Editing a minibinder against the hydrogenase maturation protease HyCI

The target is the hydrogenase 3 maturation endopeptidase HyCI from an Omnitrophica bacterium. The site of interest is a mostly helical patch of its surface, bordered by loops, and the binder is a helical miniprotein of 75 residues.

Target sequence: MHKISYDEFLEALKGRVKGKVVILGIGNELRGDDGFGPYVAEALKGKVEAVVYNCGTVLENYYNPIVKERPDVIILLDIINFNAPFGEMGVFEKDDILKVGFSTHNVSPRVFIELLESSIKADIIMVGVKPKETAFGDELSHEVKESAELLKGFFIKLLSKKAD

Starting binder sequence: SLLALLQRLVKEDLEAAKQFLQVFLGISKDDDSPDAKKFRAAAKDFLENAKDDREKAEKIFEKHRDRFEKFLAKQ

The two are predicted to dock like this:
């Protein structure tokens, strides 16, 4: 699994990101790689032409803010335990969610996506990374951190605040 | 619509219906309007009394349909 796989992932994501963008970082910052979403979200705040929320473990609290933004695209960043090498990233759809493991939530990502779909017309994209370790700790594994930095750089470039 | 989603979840996925209601209980907690108060009462009745019984859950949903509809239409 080489650069070609990452290039295909990035091209798929690039083709869907248009208009007003909301980015949601999801996960527990104190559980190793489960801090991936929050890590990327905090790194993007103030650096991209998008609304960025660090939702942490309380994704449901962001329903109202998201609906009020009326975005064209919503990007959820979370760990996803799919069959892949540690740190591999992928794009997932709502129907894929039932087939894979996500970080623990009070409200499942599937239910949350359905709430959003009933309220707004947006392209909802689940971006996931294969975690290595989710034991207690506030650091990302080497593999997941490399992917977080790549994704951060990609979004900064893609969503630069150029045209006014 | 949000009401249509809740109705479908009550029929097809009771745990998802409970999660739906928990989201809007949280969202409405500081809303003192009569519609929000009636919604919270209806949602709590559902969460407390539907248990794991789809038929009972559907009856409780229909009992409170107007309360759910009136609040959710404003969301």
């Amino acid at each position: 699994m080489h650069k070609i796989s990452y290039d295909e992932f990035l091209e798929a994501l690039k083709g869907r990101v248009k208009g007003k963008v909301v980015i949601l970082g999801i996960g527990n910052e104190l559980r190793g790689d489960d801090g991936f979403g929050p890590y990327v979200a905090e790194a993007l705040k103030g650096k991209v032409e998008a609304v960025v929320y660090n939702c942490g473990t309380v994704l449901e609290n962001y329903y109202n803010p998201i609906v009020k933004e009326r975005p064209d695209v919503i990007i959820l960043l979370d760990i996803i335990n799919f069959n892949a090498p540690f740190g591999e990233m992928g794009v997932f759809e709502k129907d894929d969610i039932l087939k894979v493991g996500f970080s623990t939530h009070n409200v499942s990502p599937r239910v949350f996506i359905e709430l959003l779909e009933s309220s707004i017309k947006a392209d909802i994209i689940m971006v996931g990374v294969k975690p290595k370790e989710t034991a207690f700790g506030d650091e990302l594994s080497h593999e997941v951190k490399e992917s977080a930095e790549l994704l951060k750089g990609f979004f900064i470039k893609l969503l630069s605040k150029k045209a006014d | 619509s949000l009401l249509a989603l809740l109705q479908r979840l009550v029929k097809e996925d009771l745990e998802a219906a409970k999660q739906f209601l928990q989201v809007f209980l949280g969202i409405s907690k500081d809303d003192d309007s009569p519609d929000a108060k009636k919604f919270r009462a209806a949602a709590k009745d559902f969460l407390e009394n539907a248990k794991d019984d789809r038929e009972k859950a559907e009856k409780i949903f229909e009992k409170h349909r107007d309360r759910f509809e009136k609040f959710l239409a404003k969301q």

On the target, one helical stretch carries Glu60, Asn61, Tyr63 and Asn64, and another carries Arg110, Val111, Glu114, Leu115, Ser118 and Ser119. Loops add Val58, Asn106, Val107 and Ser108. The binder faces this patch mainly with its first two helices and the loop between them.

Every structure here is a model, and every verdict on binding comes from a predicted score for the interface, with nothing measured. Each design applies one or more edits to the current lead, meaning the best binder so far, and is compared with it. Edits always refer to binder positions.

The first design is Q19L. Gln19, on the binder's second helix, rests against the target's Val107 and Val111 and forms a hydrogen bond to the backbone of Ser108. The design ranks far lower than the starting binder, and the model cannot place it on the target with confidence. Leucine might seem a natural partner for valines, but it has no polar group to offer the backbone, which suggests that the hydrogen bond or the slender shape of glutamine matters here.

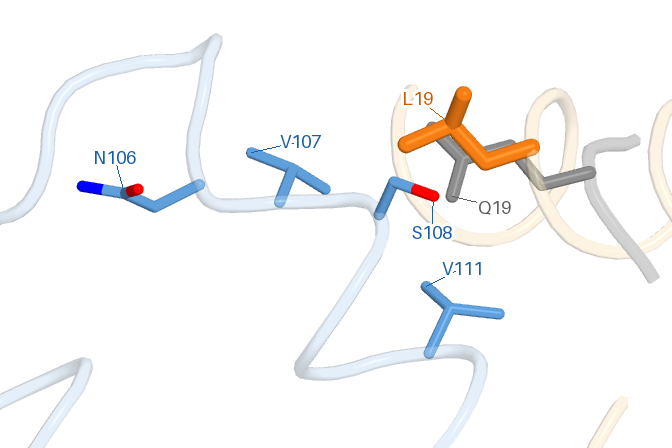
Q19L beside the target's Asn106, Val107, Ser108 and Val111, with the old side chain in gray, the new one in orange and target residues in blue. In every panel, a dashed line is a polar contact in that particular model; the description keeps to bonds found in a majority of the models.

Q19H replaces the same glutamine, with its valine packing and its bond to Ser108, by a polar ring. The predicted effect is strongly negative, and again no reliable pose emerges. Histidine can form hydrogen bonds, but its nitrogens are fixed in a rigid ring and probably cannot reach the spot that a flexible amide does.

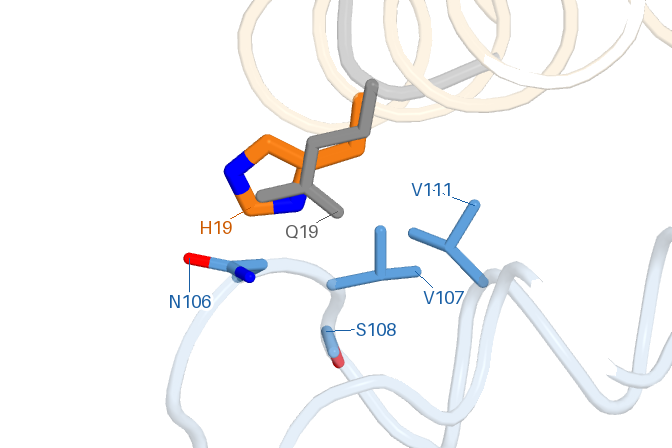
Q19H with the target's Asn106, Val107, Ser108 and Val111.

Next comes L5K+I27V+Q75N. Leu5, on the first helix, lies against the target's Glu114 and Leu115. Ile27, on the second, lies against Tyr63 and Asn64, and the terminal Gln75 only grazes Asn64. Predicted affinity decreases sharply, leaving the binding mode uncertain. A charge in place of Leu5 and a shorter side chain at 27 could each weaken hydrophobic packing, but the design cannot tell us which edit is responsible.

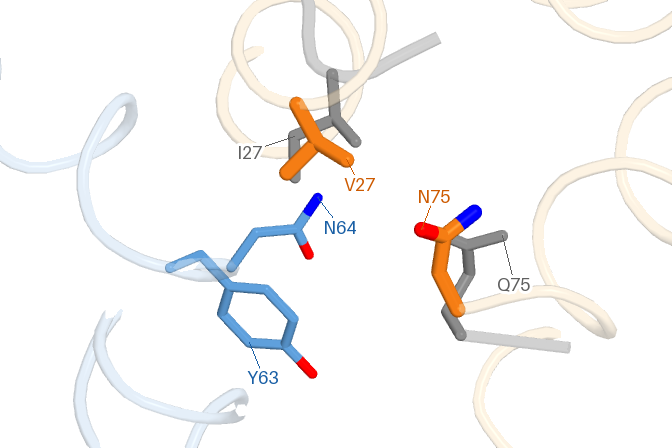
The I27V and Q75N edits with the target's Tyr63 and Asn64.

L5D+R8Q+A16Y also changes Leu5, the neighbor of the target's Glu114 and Leu115. It replaces Arg8, which forms a salt bridge with Glu114, and Ala16, which is in faint contact with Arg110 and Val111. The combination is far inferior by the score and has no dependable pose. Aspartate would bring a negative charge near Glu114 just as the compensating arginine disappears, and tyrosine may be too large for the space at 16. Any of these could contribute.

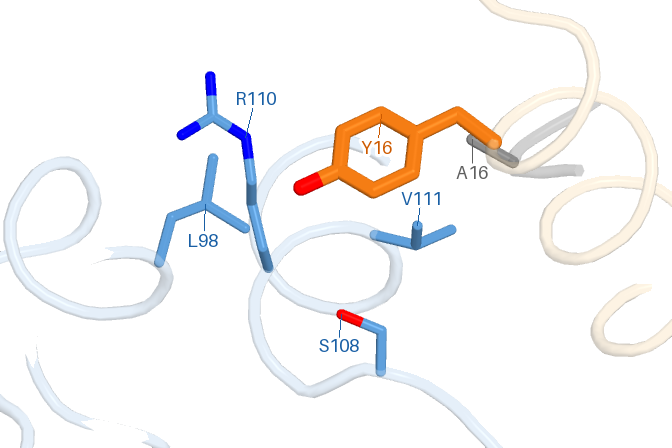
The A16Y edit with the target's Leu98, Ser108, Arg110 and Val111.

F24W enlarges an aromatic residue on the second helix, where Phe24 sits against the target's Tyr63 and Leu115. This design ranks lower. The tryptophan still packs against Tyr63 but no longer against Leu115, and the binder's Ile27 loses its contact with Asn64. Phenylalanine appears to be the right shape to span the two target helices, while the larger indole settles against just one.

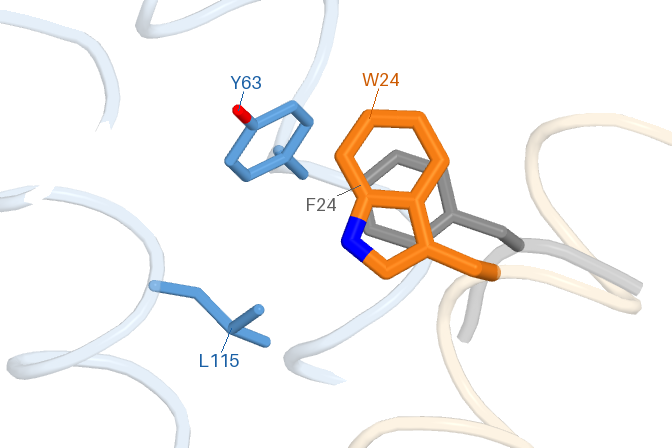
F24W with the target's Tyr63 and Leu115.

L2Q moves to the beginning of the first helix, where Leu2 only brushes the target's Tyr63, Leu115, Ser118 and Ser119. The edit is predicted to be highly deleterious, and the model finds no convincing placement. Such light contacts do not explain so large a drop. Leu2 may help seal the edge of the hydrophobic patch or hold the binder's own helices together.

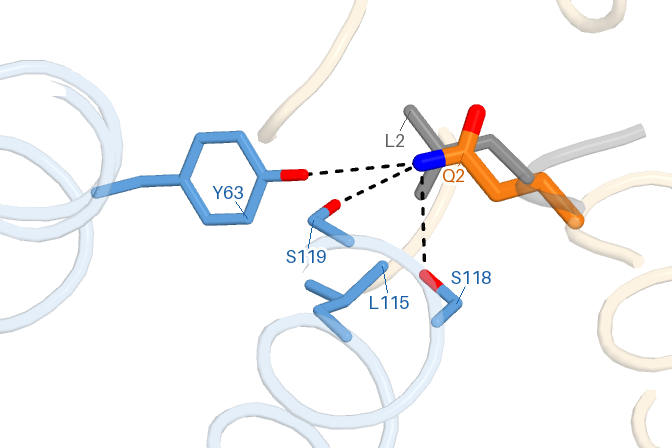
L2Q with the target's Tyr63, Leu115, Ser118 and Ser119.

In D13Y the edit falls in the loop between the first two helices, where Asp13 forms a salt bridge with the target's Arg110. Predicted affinity decreases steeply, and the pose becomes unreliable. Tyrosine can stack against arginine, but it cannot supply a complementary charge. Losing that pairing is a likely cause, though aspartate may also help shape the loop.

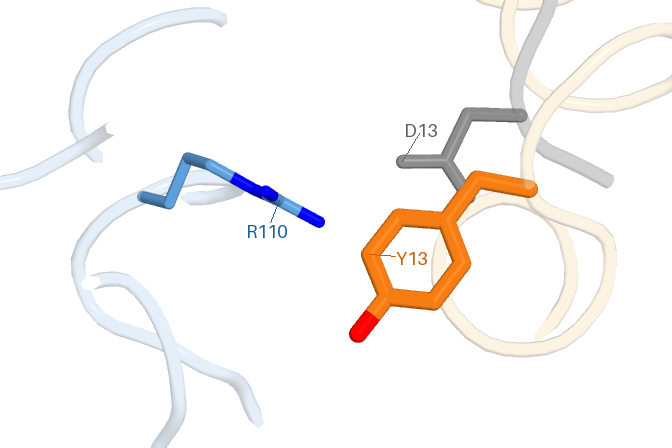
D13Y with the target's Arg110.

D66E lengthens an acidic side chain on the fourth helix, at a position with no consistent contact with the target. It is predicted to be neutral. Glutamate makes no lasting contact either, and a conservative change away from the interface has little to disturb. The starting binder remains the current lead.

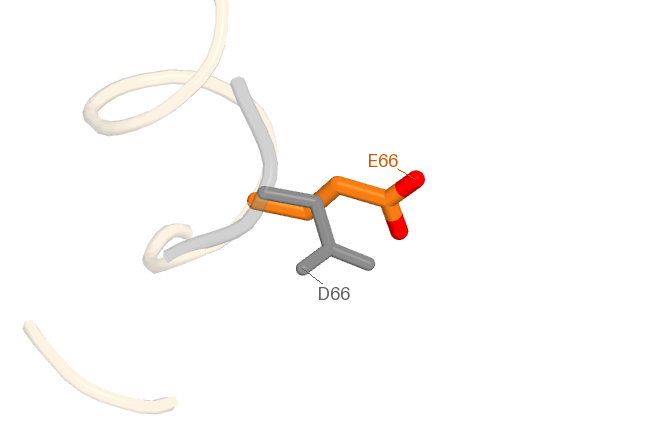
D66E, with no target residue near enough to be drawn.

F24R puts a long, charged side chain in place of the ring that spans the target's Tyr63 and Leu115. The design ranks much lower and cannot be docked with confidence. Arginine can interact favorably with an aromatic ring, but tucking its charge against a leucine probably costs more in lost hydration than it returns.

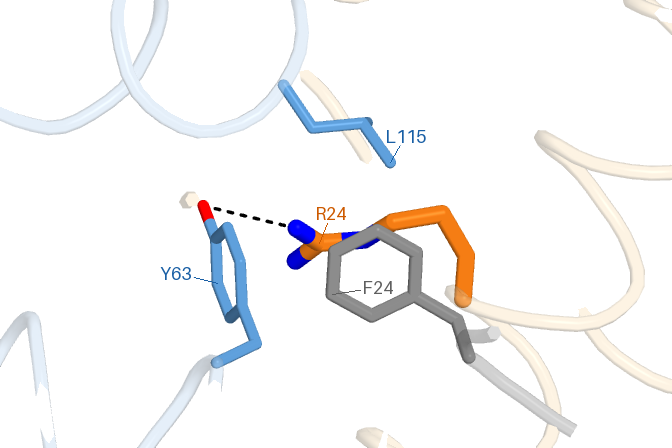
F24R with the target's Tyr63 and Leu115.

F24Y adds only a hydroxyl to that same ring between the target's Tyr63 and Leu115. The predicted effect is nevertheless strongly negative, with no trustworthy pose. Size alone is an unlikely reason, since the larger tryptophan is less damaging. More plausibly, the tip of the ring points into a snug, nonpolar space where a hydroxyl finds no partner.

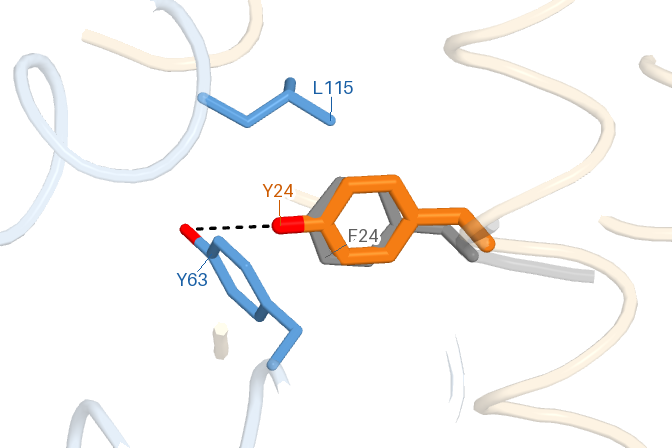
F24Y with the target's Tyr63 and Leu115.

L2E+F20L+F24A changes several binder residues around the target's Leu115. Leu2 touches it lightly, along with Tyr63, Ser118 and Ser119, while Phe20 packs against it and Phe24 against both it and Tyr63. By the score the design is greatly inferior, and its placement is unresolved. Removing both rings and adding a charge probably dismantles the hydrophobic cover over Leu115, although the share of each edit is unknown.

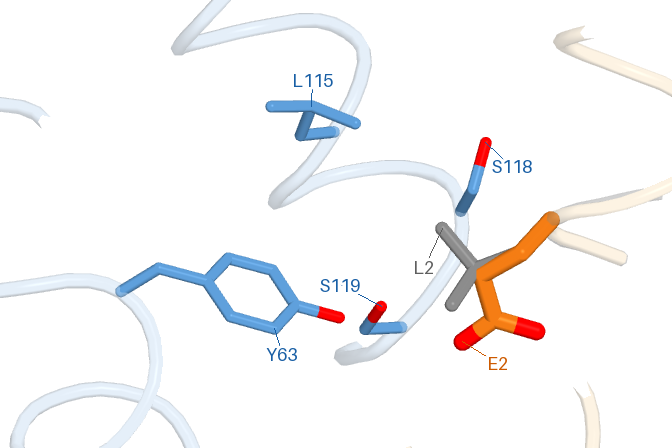
The L2E edit, with the variant laid onto the earlier design's pose, beside the target's Tyr63, Leu115, Ser118 and Ser119.

Q19F offers the target's Val107 and Val111 a large hydrophobic ring in place of the glutamine that packs against them and bonds to the Ser108 backbone. It ranks far lower, without a credible pose. As with leucine and histidine, a bulkier group seems a poor substitute for an amide that can reach the target's loop.

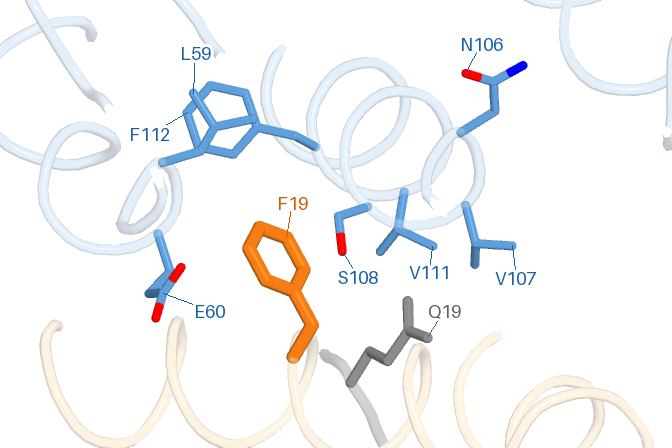
Q19F with the target's Leu59, Glu60, Asn106, Val107, Ser108, Val111 and Phe112.

G26K adds a side chain on the second helix, where Gly26 has no consistent contact with the target. Predicted affinity increases. Lys26 lies along the target's Glu60, forms a salt bridge with it and donates a hydrogen bond to Asn61. Elsewhere, the binder's Leu5 gains packing against Ser118, while Ile27 loses Asn64. Lysine has the reach and charge to engage this polar edge, and replacing glycine may also steady the helix. This design becomes the current lead.

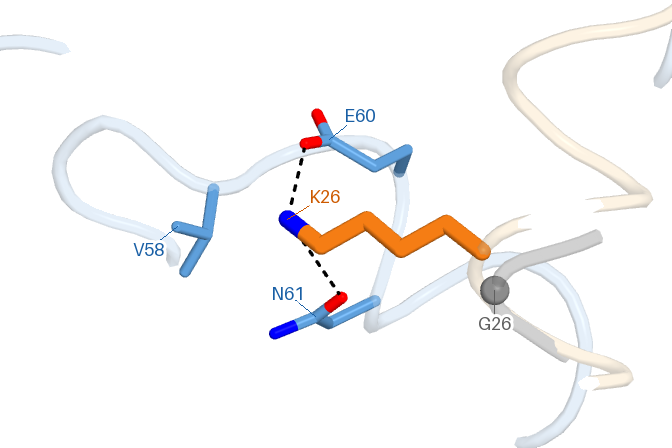
G26K with the target's Val58, Glu60 and Asn61.

K26A trims that lysine to a methyl group, removing the side chain that pairs with the target's Glu60 and Asn61. The predicted effect is negative. Alanine scarcely reaches either residue, and the contact between the binder's Leu5 and the target's Ser118 disappears. Because alanine also favors helices, the result suggests that lysine's own interactions supply at least part of its benefit. Lys26 stays.

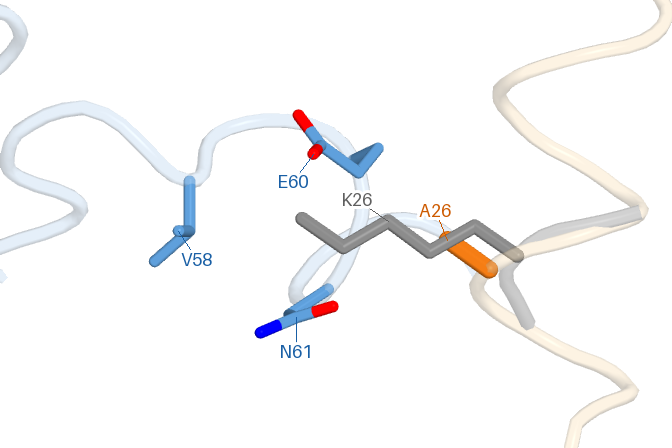
K26A with the target's Val58, Glu60 and Asn61.

E55A removes a charge from the fourth helix, where Glu55 has no regular partner on the target. The design ranks about level with the current lead. Alanine likewise stays out of the interface, which probably explains the indifference, and the edit is not kept.

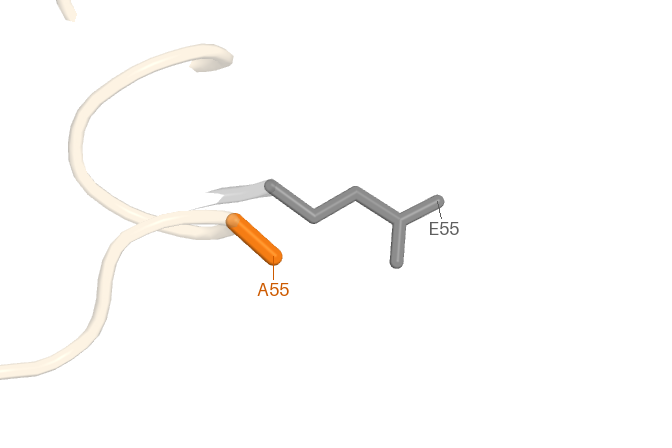
E55A, with no target residue close enough to appear.

L9Y concerns the first helix, where Leu9 makes only glancing contact with the target's Glu114. This design is superior by the score. Tyr9 packs against Glu114 and forms a hydrogen bond with it, although the binder's Leu5 gives up its packing on Ser118. Tyrosine seems well suited to a glutamate, since the ring can lie along the carbon chain and the hydroxyl can donate to the carboxylate. The current lead now carries L9Y+G26K.

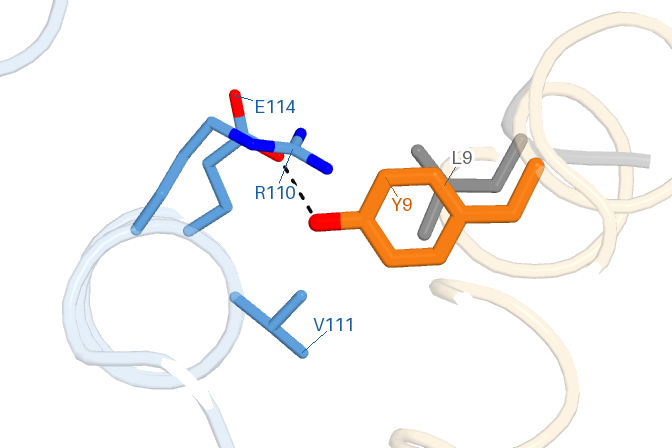
L9Y with the target's Arg110, Val111 and Glu114.

Q19G removes the side chain at 19 altogether. In the current lead, Gln19 forms hydrogen bonds with the target's Ser108, including its backbone, and packs against Val111. Predicted affinity decreases. Glycine retains only a faint contact with Val107, but the complex still has a defined pose. The comparison with the earlier, larger drops is imperfect because the lead has changed. Still, it fits the idea that losing the amide is costly and that ill-fitting bulk costs more.

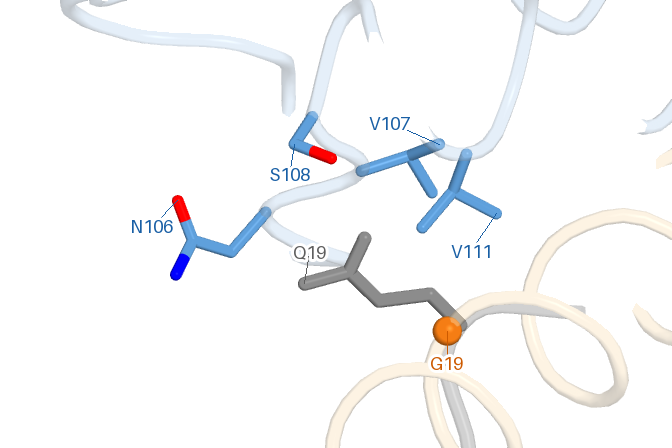
Q19G with the target's Asn106, Val107, Ser108 and Val111.

In F20H+K51G+Q75A, the edited residues are Phe20, which packs against the target's Leu115, the loop residue Lys51, which has no stable target contact, and Gln75, which skims Tyr63 and Asn64. The combination is predicted to be beneficial and becomes the current lead. His20 keeps the packing on Leu115, Gly51 stays clear of the target, and Ala75 just grazes Tyr63. These contacts do not explain the gain, and no single edit can take the credit. They do show that a smaller, more polar ring can be accommodated at 20.

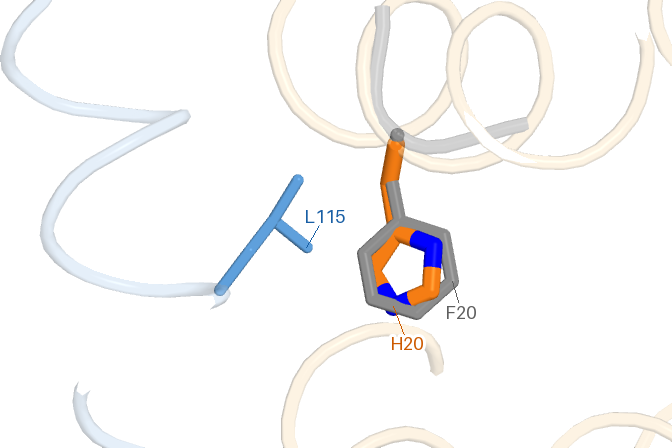
The F20H edit with the target's Leu115.

S1L+Y9E+Q19F alters Ser1, which is marginally in touch with the target's Ser118, along with Tyr9, the partner of Glu114, and Gln19, the partner of Ser108 and Val111. The design ranks far lower, and the model cannot settle on a pose. Q19F was already very damaging alone in the starting binder, and Y9E puts a like charge beside Glu114. Either could account for the drop, and the effect of S1L cannot be separated out.

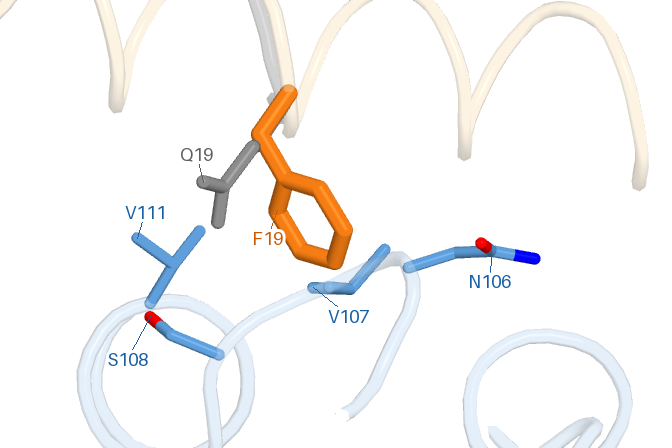
The Q19F edit, with the variant laid onto the earlier design's pose, beside the target's Asn106, Val107, Ser108 and Val111.

The best design overall is L9Y+F20H+G26K+K51G+Q75A. It ranks far higher than the starting binder, and its interface is predicted with confidence.

Final binder sequence: SLLALLQRYVKEDLEAAKQHLQVFLKISKDDDSPDAKKFRAAAKDFLENAGDDREKAEKIFEKHRDRFEKFLAKA

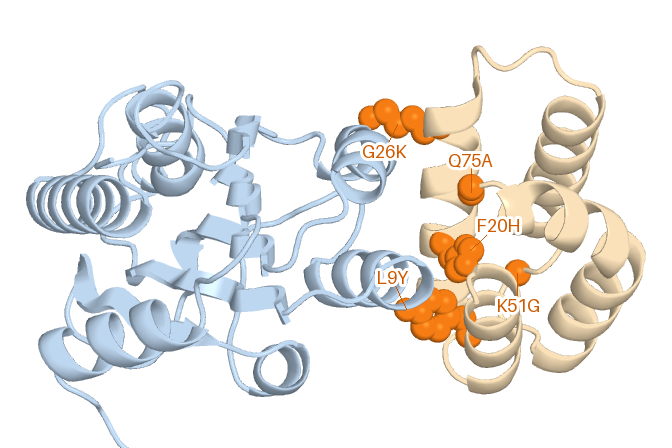
The whole final complex, with the target in pale blue, the binder in pale orange and side chains that differ from the start as orange spheres.

The predictions favor a binder that covers the target's Leu115 and Tyr63 with closely fitted, mostly nonpolar side chains. Leu2, Leu5, His20, Val23 and Phe24 surround Leu115, while Phe24 and Ile27 rest on Tyr63. Position 24 prefers phenylalanine to tryptophan and, by a wider margin, to tyrosine or arginine. Position 2 prefers leucine to glutamine, and position 20 can take histidine. Leu5 and Ile27 were changed only alongside other residues and Val23 not at all, so the case for them rests mainly on their contacts.

Around that center, the predictions favor polar partners matched to the target: glutamine at 19 for Ser108, aspartate at 13 for Arg110, tyrosine at 9 for Glu114, and lysine at 26 for Glu60 and Asn61. They argue against replacing Gln19 with either bulk or glycine, giving up the charge at 13, shortening Lys26, or putting polar groups at 2 and 24. Acidic residues facing Glu114 also look unwise, though they appeared only in combinations. The clearest predicted gains come from positions at the rim that scarcely reached the target, once they carry a side chain long enough to pair with one of its glutamates.